# Reshaping a nanobody against a thioredoxin family protein

The nanobody in this study covered a patch of loops and short helical stretches on a thioredoxin family protein from Desulfobacterales. The patch offered both hydrophobic side chains and exposed backbone for hydrogen bonding.

Target sequence: MGEPIEAEKPQGLEVKVLGPGCPNCEKLEQMVYQVMETENIIGSVEHVRDLEEIASYGLVGLPALVINGEVKSVGRFPRESQLRDWFEQAAVHGH

Starting nanobody: EVQLLESGGGLVQPGGSLRLSCAASGRTDNIYAMAWFRQAPGKERELVSEIYDDGSINYADSVKGRFTISRDNSKNTLYLQMNSLKPEDTAVYYCNAIIENGDFMLMYWGQGTLVTVSS

Co-folded model of the target and the binder:
């Protein structure tokens, strides 16, 4: 079931912002879009408001930030520099 | 710092009724939302119903018309009136609360109360 390493295409960035429509959840989503645009990073952003889906992550705080399936931030706003670092590490880096 | 305690579960026959309560204690100012979830043996936990601070309410399709969620803010208590119960409603029912705390929110869960619907 392994994928060929040489044929593996880089995957894009998938960002989820978890939170039920609160102003701070909206601000985090806006920050995510802004950093992606500034850094020319290709990816998708989803704001997950569905409480059942949010609960499936088993988190104690909101908003939360999930990047490529990994929870990166819970119940806080990451600094812009931290967000940039996470996105660049997760994203496709072209030459 | 918030504790949620469910009660009102029990054994009932199909077609019966139960009323669940969830008492919230501790720092319960600024409750943003409360909800009931349930988990049947061997299944994932699923949303049953939710109620938000603005009064909006949602139900899972499987319980619409049979269950009624309500909240008494003066007592910090969440209720679930369950009517026309079916065997597929058998589960542990959990209370969930989302509390605003400054710039973020905290999620709390109760210990659960068992509802068994058996013919």
């Amino acid at each position: 079931m392994g994928e060929p390493i040489e044929a593996e295409k880089p995957q894009g960035l998938e960002v989820k912002v978890l939170g039920p429509g609160c102003p701070n959840c909206e601000k985090l989503e806006q920050m995510v879009y802004q950093v992606m645009e500034t850094e020319n990073i290709i990816g998708s952003v989803e704001h997950v408001r569905d409480l059942e889906e949010i609960a499936s992550y088993g988190l104690v705080g909101l908003p939360a930030l999930v990047i490529n399936g990994e929870v990166k931030s819970v119940g806080r706003f990451p600094r812009e520099s931290q967000l940039r670092d996470w996105f660049e590490q997760a994203a496709v880096h072209g030459h | 710092e918030v504790q949620l305690l469910e009660s009102g579960g029990g054994l009932v026959q199909p077609g019966g009724s139960l009323r669940l309560s969830c008492a919230a204690s501790g720092r319960t100012d600024n409750i943003y939302a409360m909800a009931w979830f349930r988990q049947a043996p061997g299944k994932e936990r699923e949303l049953v119903s939710e109620i938000y601070d603005d009064g909006s309410i949602n139900y899972a399709d499987s319980v619409k018309g049979r269950f009624t969620i309500s909240r008494d803010n003066s007592k910090n208590t969440l209720y679930l009136q369950m009517n026309s119960l079916k065997p597929e409603d058998t589960a542990v029912y959990y209370c969930n609360a989302i509390i605003e705390n400054g710039d973020f929110m905290l999620m709390y869960w109760g210990q659960g109360t068992l509802v068994t619907v058996s013919s």

Residues are numbered sequentially along each chain, not by an antibody scheme. All structures and binding outcomes came from a model's assessment of each variant, and none was measured.

At the start, the binder's CDR1 loop met target P20, while its framework and CDR2 faced a target helix bearing L51, E52 and A55. CDR3 formed backbone hydrogen bonds with target V60 and L62 and also reached C22 and N24. Each round altered the parent, meaning the best design up to that point, and was judged against it.

## CDR2 and the target helix

Round 1 made the change Y52R, replacing a binder tyrosine that only grazed target P20 and L51. Predicted affinity increased, and the variant became the parent. The arginine brushed the same residues and target R49 as well, but such light contacts do not explain the gain.

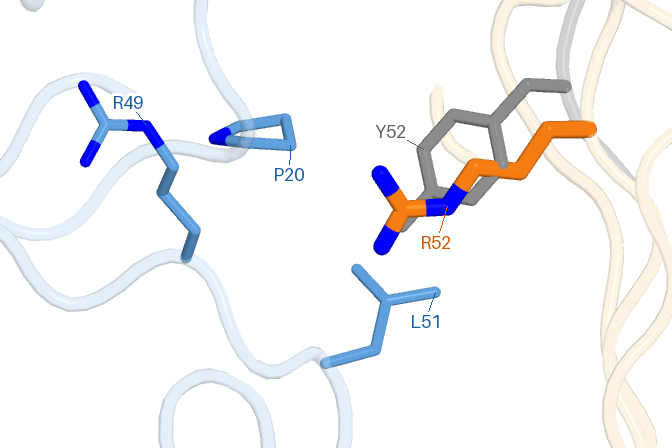
Y52R near target P20, R49 and L51, with the old side chain in gray, the new one in orange and target residues in blue. In every panel, a dashed line is a polar contact in that particular model; a bond that most other predictions lack is treated as absent in the text.

Binder E50 rested against target L51 until round 2 introduced E50V. By the model, this variant was less likely to bind, so E50 stayed. Valine hardly reached L51, and binder F37 lost its contact with target E52. The shorter side chain probably could not cover the leucine as glutamate's methylene groups had.

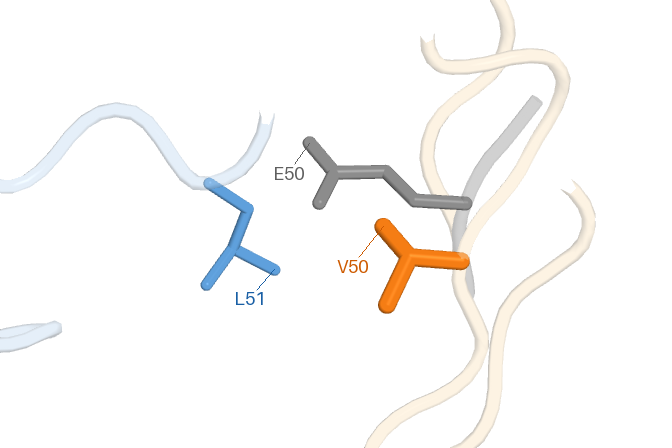
E50V beside target L51.

## CDR3 and the surface around target C22

Round 3 tested M105G. The methionine lay against target P20 and C22, with its backbone hydrogen bonded to that of target L62. The change was predicted to be advantageous and was carried forward. Glycine kept the backbone bond, binder Y32 gained contact with target C22, and binder A33 and R52 settled against target L51. In exchange, Y32 lost its hydrogen bond to the P20 backbone and binder M107 left L62. Removing the side chain may have let the neighboring loops sit closer.

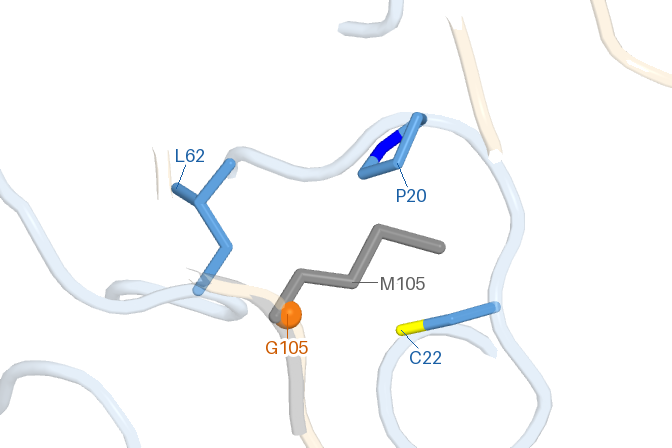
M105G with target P20, C22 and L62.

In round 4, G105Y replaced that glycine, whose only link was the backbone bond to target L62. Predicted affinity decreased sharply, and the parent was retained. Tyrosine preserved the bond and touched target C22 and L62, but binder Y32, A33 and I98 lost their contacts with target C22, L51 and P20, respectively. The ring seems to have made its own contacts at its neighbors' expense.

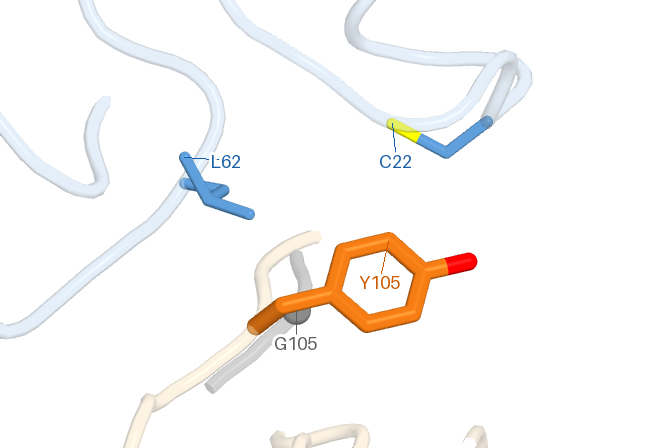
G105Y with target C22 and L62.

Round 5 combined Y32F/G105Y, at a tyrosine touching target P20 and C22 and the glycine bonded to target L62. Predicted affinity was lower, and neither change was kept. F32 held only P20, while Y105 covered P20 and C22, and binder A33 and R52 came away from target L51. Bulk at 105 again appeared to displace other residues. The penalty was smaller than for G105Y alone, so phenylalanine may have eased the crowding.

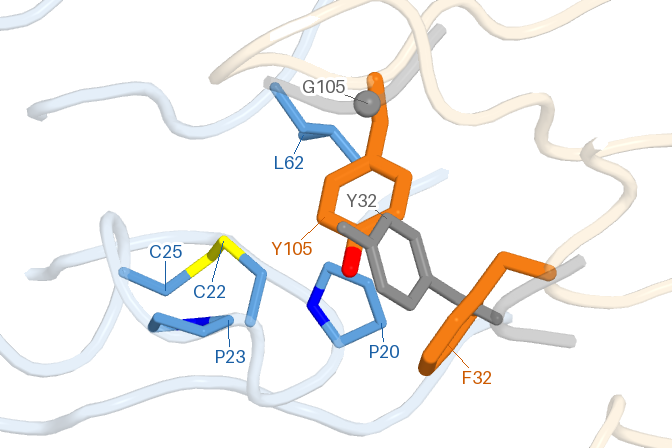
Y32F/G105Y among target P20, C22, P23, C25 and L62.

## Around target N24 and L51

The backbone of binder D103 was hydrogen bonded to target N24, and round 6 tried D103Y there. The change was predicted to be damaging and was dropped. The bond survived and binder M107 even gained contact with target I54, so the contacts leave this loss unexplained.

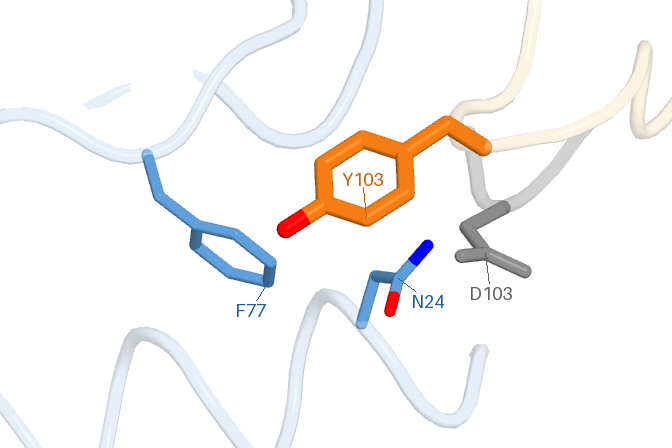
D103Y near target N24 and F77.

Round 7 brought N96A/M107L. Binder N96 had skimmed target L51, while M107 lay against target A55 and V60 and shared a backbone bond with V60. Predicted affinity decreased, leaving the parent in place. A96 made no lasting contact, L107 held V60 but not A55, and binder A33 lost L51. Shorter side chains may have left the helix less well covered, though neither change was tested alone.

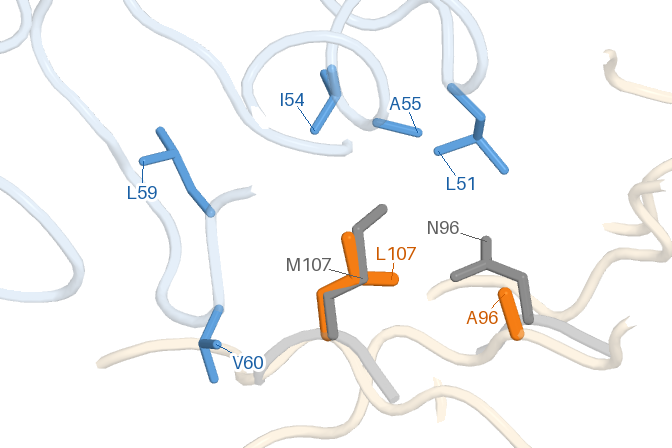
N96A/M107L with target L51, I54, A55, L59 and V60.

In round 8, A35P/E50D altered two binder residues facing target L51, the alanine touching it faintly and the glutamate more fully. The model rated this variant far less likely to bind, and it was discarded. It could not be placed reliably on the target, so no new contacts could be read. Proline might have distorted its strand, or aspartate might have been too short, as valine seemed to be.

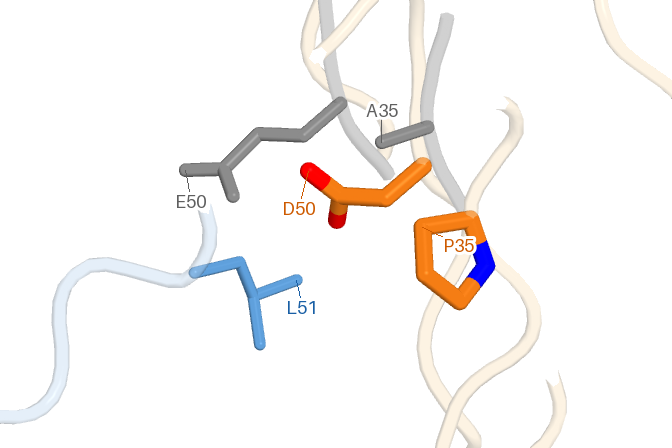
A35P/E50D with target L51.

Round 9 made D103N, at the residue whose backbone bonded to target N24. The change was predicted to be tolerated, with no clear gain, and the parent kept D103. Asparagine added a backbone bond and closer packing with N24, while binder F104 lost contact with target F77. These effects may have cancelled, and the negative charge appeared dispensable.

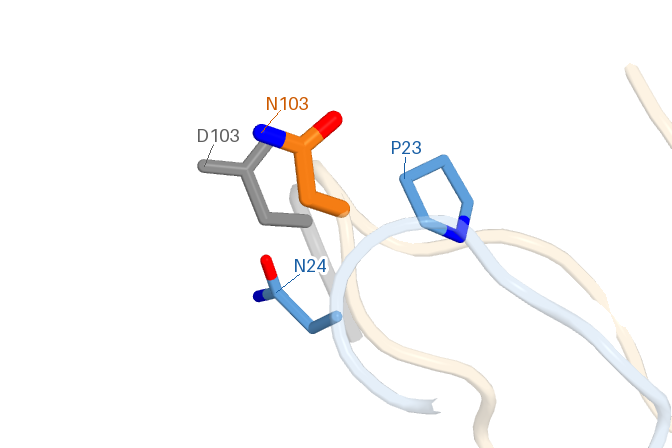
D103N beside target P23 and N24.

## CDR1 and its CDR3 neighbors

Binder A33 sat against target L51, and round 10 enlarged it with A33W. Predicted affinity was much lower, so alanine remained. Tryptophan reached both target P20 and L51, but binder Y32 lost P20, and binder E50 and R52 lost L51. The large ring probably wedged those residues away from the surface.

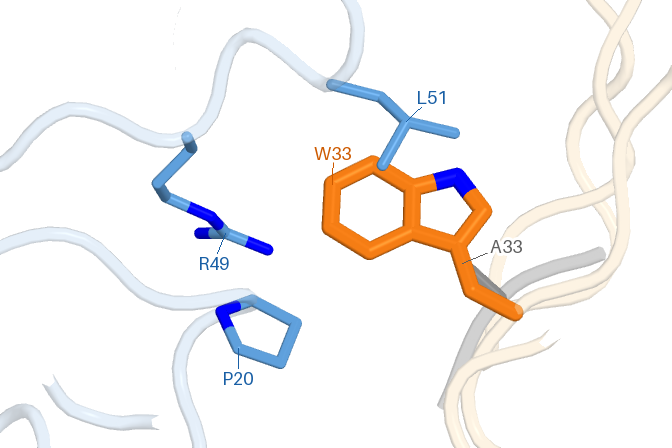
A33W with target P20, R49 and L51.

Round 11 paired Y32F/I98T. Both original residues touched target P20, with Y32 also meeting target C22 and I98 meeting target L62. The pair was predicted to be severely damaging and was not adopted. The model found no dependable arrangement of the complex. A smaller, more polar threonine could have weakened a hydrophobic cluster, but its effect cannot be separated from the loss of the tyrosine hydroxyl.

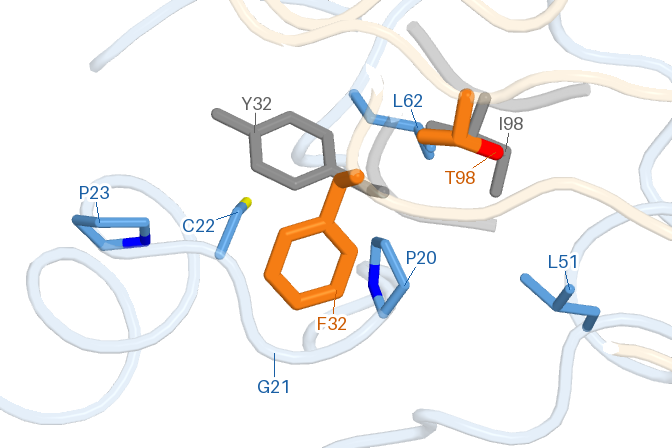
Y32F/I98T with target P20, G21, C22, P23, L51 and L62.

In round 12, Y32V replaced the ring that spanned target P20 and C22. Predicted affinity decreased, and tyrosine stayed. Valine touched only P20, and binder A33 lost target L51, although binder R52 gained a hydrogen bond to the P20 backbone. Bridging P20 and C22 probably required a longer side chain.

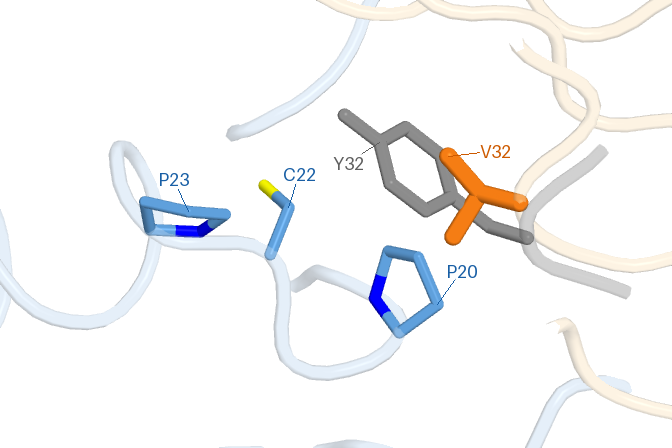
Y32V near target P20, C22 and P23.

Round 13 introduced A33V/D103G, where alanine had touched target L51 and the aspartate backbone had bonded to target N24. This variant was more likely to bind, by the model, and became the parent, now carrying Y52R/M105G as well as both new changes. V33 and G103 preserved the old contacts, while binder I98 gained L51 and binder R52 lost it. Valine may have filled the space beside L51 more snugly, or glycine may have relaxed the CDR3 turn. Neither can be credited alone.

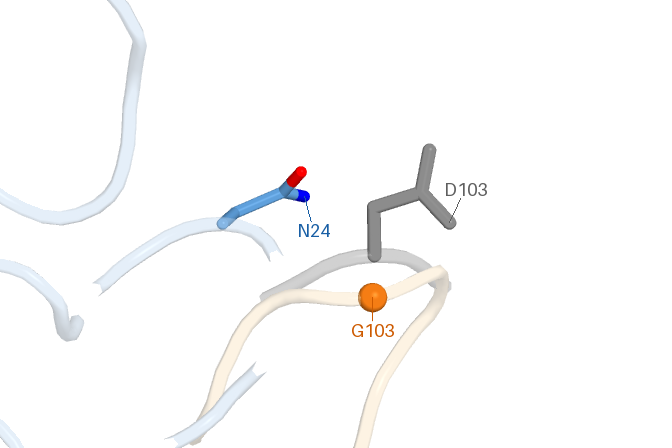
D103G beside target N24.

Round 14 tested V33H/I98Q. Both residues lay against target L51, and the isoleucine also met target P20 and L62. A large decrease in predicted affinity followed, and the pair was set aside. Histidine still touched L51, but glutamine made only glancing contacts. Binder Y32 also lost target C22, and binder R52 lost a hydrogen bond it had by then formed with the backbone of target R49. Polar side chains probably suited this hydrophobic patch poorly.

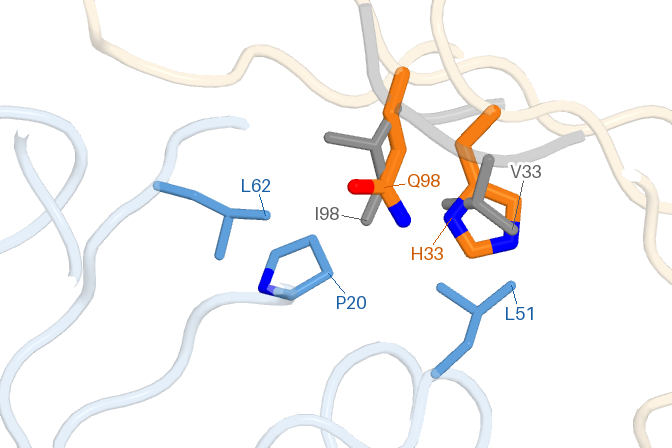
V33H/I98Q with target P20, L51 and L62.

## CDR3 along target V60 to L62

Round 15 applied G105Y to the updated parent, whose glycine still bonded to the backbone of target L62. Predicted affinity was lower, and glycine was retained. Tyrosine covered target P20, C22 and L62, but binder Y32 lost C22, V33 lost target L51, and R52 lost its bond to target R49. As before, the added contacts apparently did not repay the disturbance nearby.

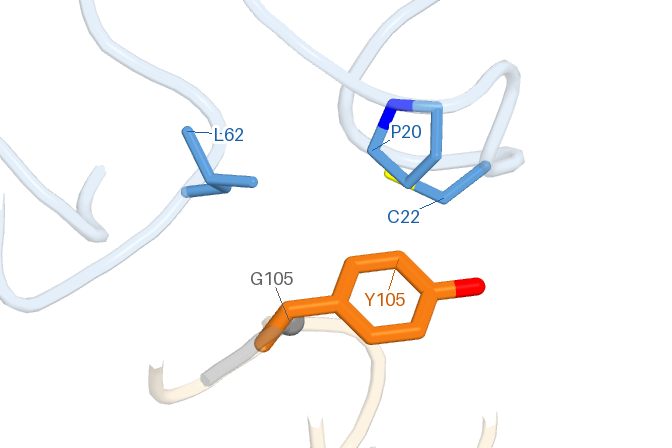
G105Y with target P20, C22 and L62.

Binder L106 leaned on target V60, and round 16 substituted it through L106M. Predicted affinity was essentially unchanged, so the parent stood. Methionine made the same contact, suggesting that either hydrophobic side chain could serve.

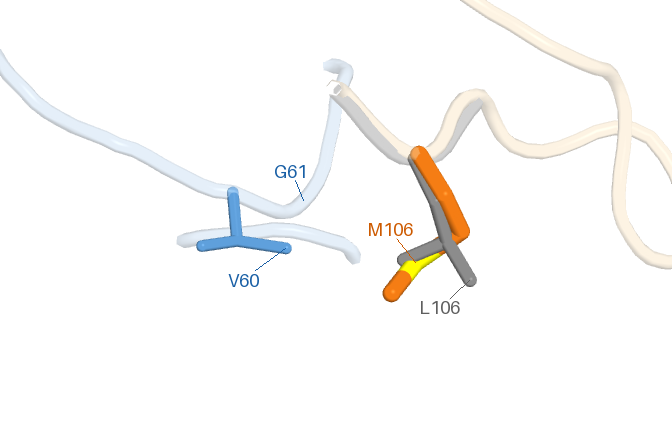
L106M beside target V60 and G61.

In round 17, G105L/M107Y altered the residues whose backbones paired with target L62 and V60, the methionine also covering target A55 and V60. The variant was much less likely to bind, by the model, and was rejected. Both backbone bonds persisted. Leucine met target P20, C22 and L62, while tyrosine touched target I54, V60 and L62 but left A55. Binder Y32, V33 and R52 suffered the same losses as in round 15, which fits crowding at 105, though M107Y may have contributed.

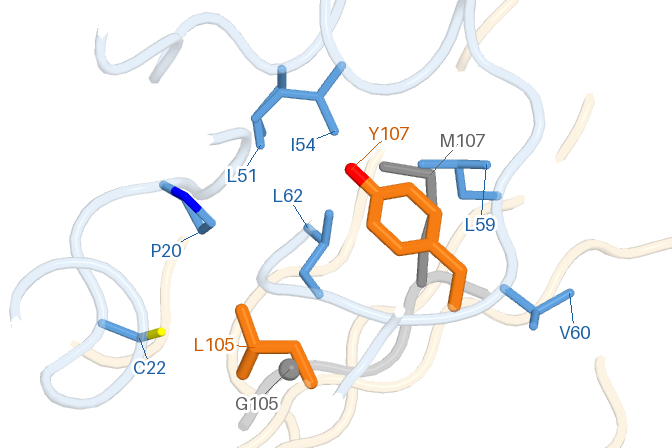
G105L/M107Y among target P20, C22, L51, I54, L59, V60 and L62.

## The target segment from P20 to N24

Round 18 made Y32G/G103S, at the tyrosine lying across target P20 and C22 and the glycine bonded to target N24. Predicted affinity decreased steeply, and neither change was carried forward. G32 had no stable contact, S103 only brushed N24, and binder V33 lost target L51. Removing the ring plausibly mattered, given the result for Y32V, but the lost hydrogen bond at 103 could share the blame.

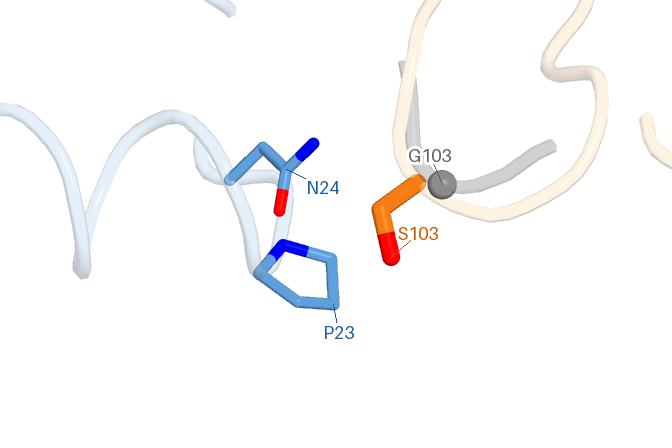
G103S near target P23 and N24.

## The whole interface

The best design was the parent from round 13, carrying A33V/Y52R/D103G/M105G. Its predicted affinity was far higher than that of the starting nanobody, and its interface was modelled with confidence.

Final nanobody: EVQLLESGGGLVQPGGSLRLSCAASGRTDNIYVMAWFRQAPGKERELVSEIRDDGSINYADSVKGRFTISRDNSKNTLYLQMNSLKPEDTAVYYCNAIIENGGFGLMYWGQGTLVTVSS

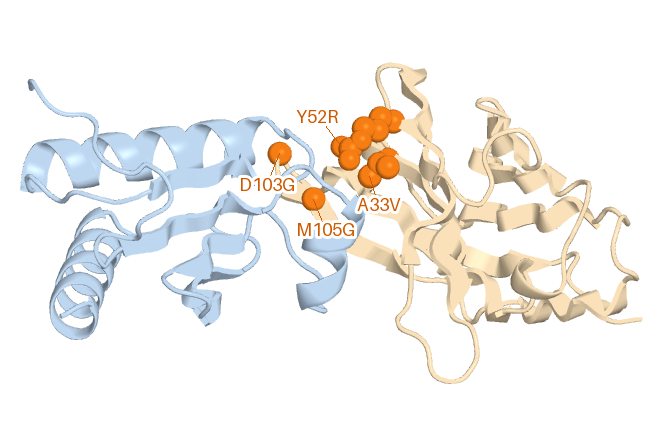
The final complex, with the target in pale blue, the binder in pale orange and the side chains that differ from the start as orange spheres.

The predictions favored close hydrophobic coverage of target P20, C22, L51 and L62, shared among the binder's loops. That meant tyrosine at binder position 32, a compact nonpolar residue such as valine at 33, and isoleucine at 98. In CDR2, glutamate at 50 was preferred to valine, and arginine at 52 to tyrosine, with the arginine finally bonding to the backbone of target R49. Framework residues F37, L47 and W109 covered the target helix but were never varied.

Along CDR3, the favored design made backbone hydrogen bonds from positions 103, 105 and 107 to target N24, L62 and V60. Glycine was preferred at 105. Position 103 accepted aspartate or asparagine, and glycine alongside V33, while 106 took leucine or methionine. M107 reached target A55 and V60, and the untested F104 spread over target N24, L62, P63, G75 and R76.

The predictions argued against bulk at binder position 105, large rings at 33 or 103, and shortening at 32 or 50. With less certainty, because the changes came in pairs, they also disfavored polar residues at 98, proline at 35 and replacements for M107. A larger side chain often touched more of the target while its neighbors touched less, so each change was best judged across the whole interface.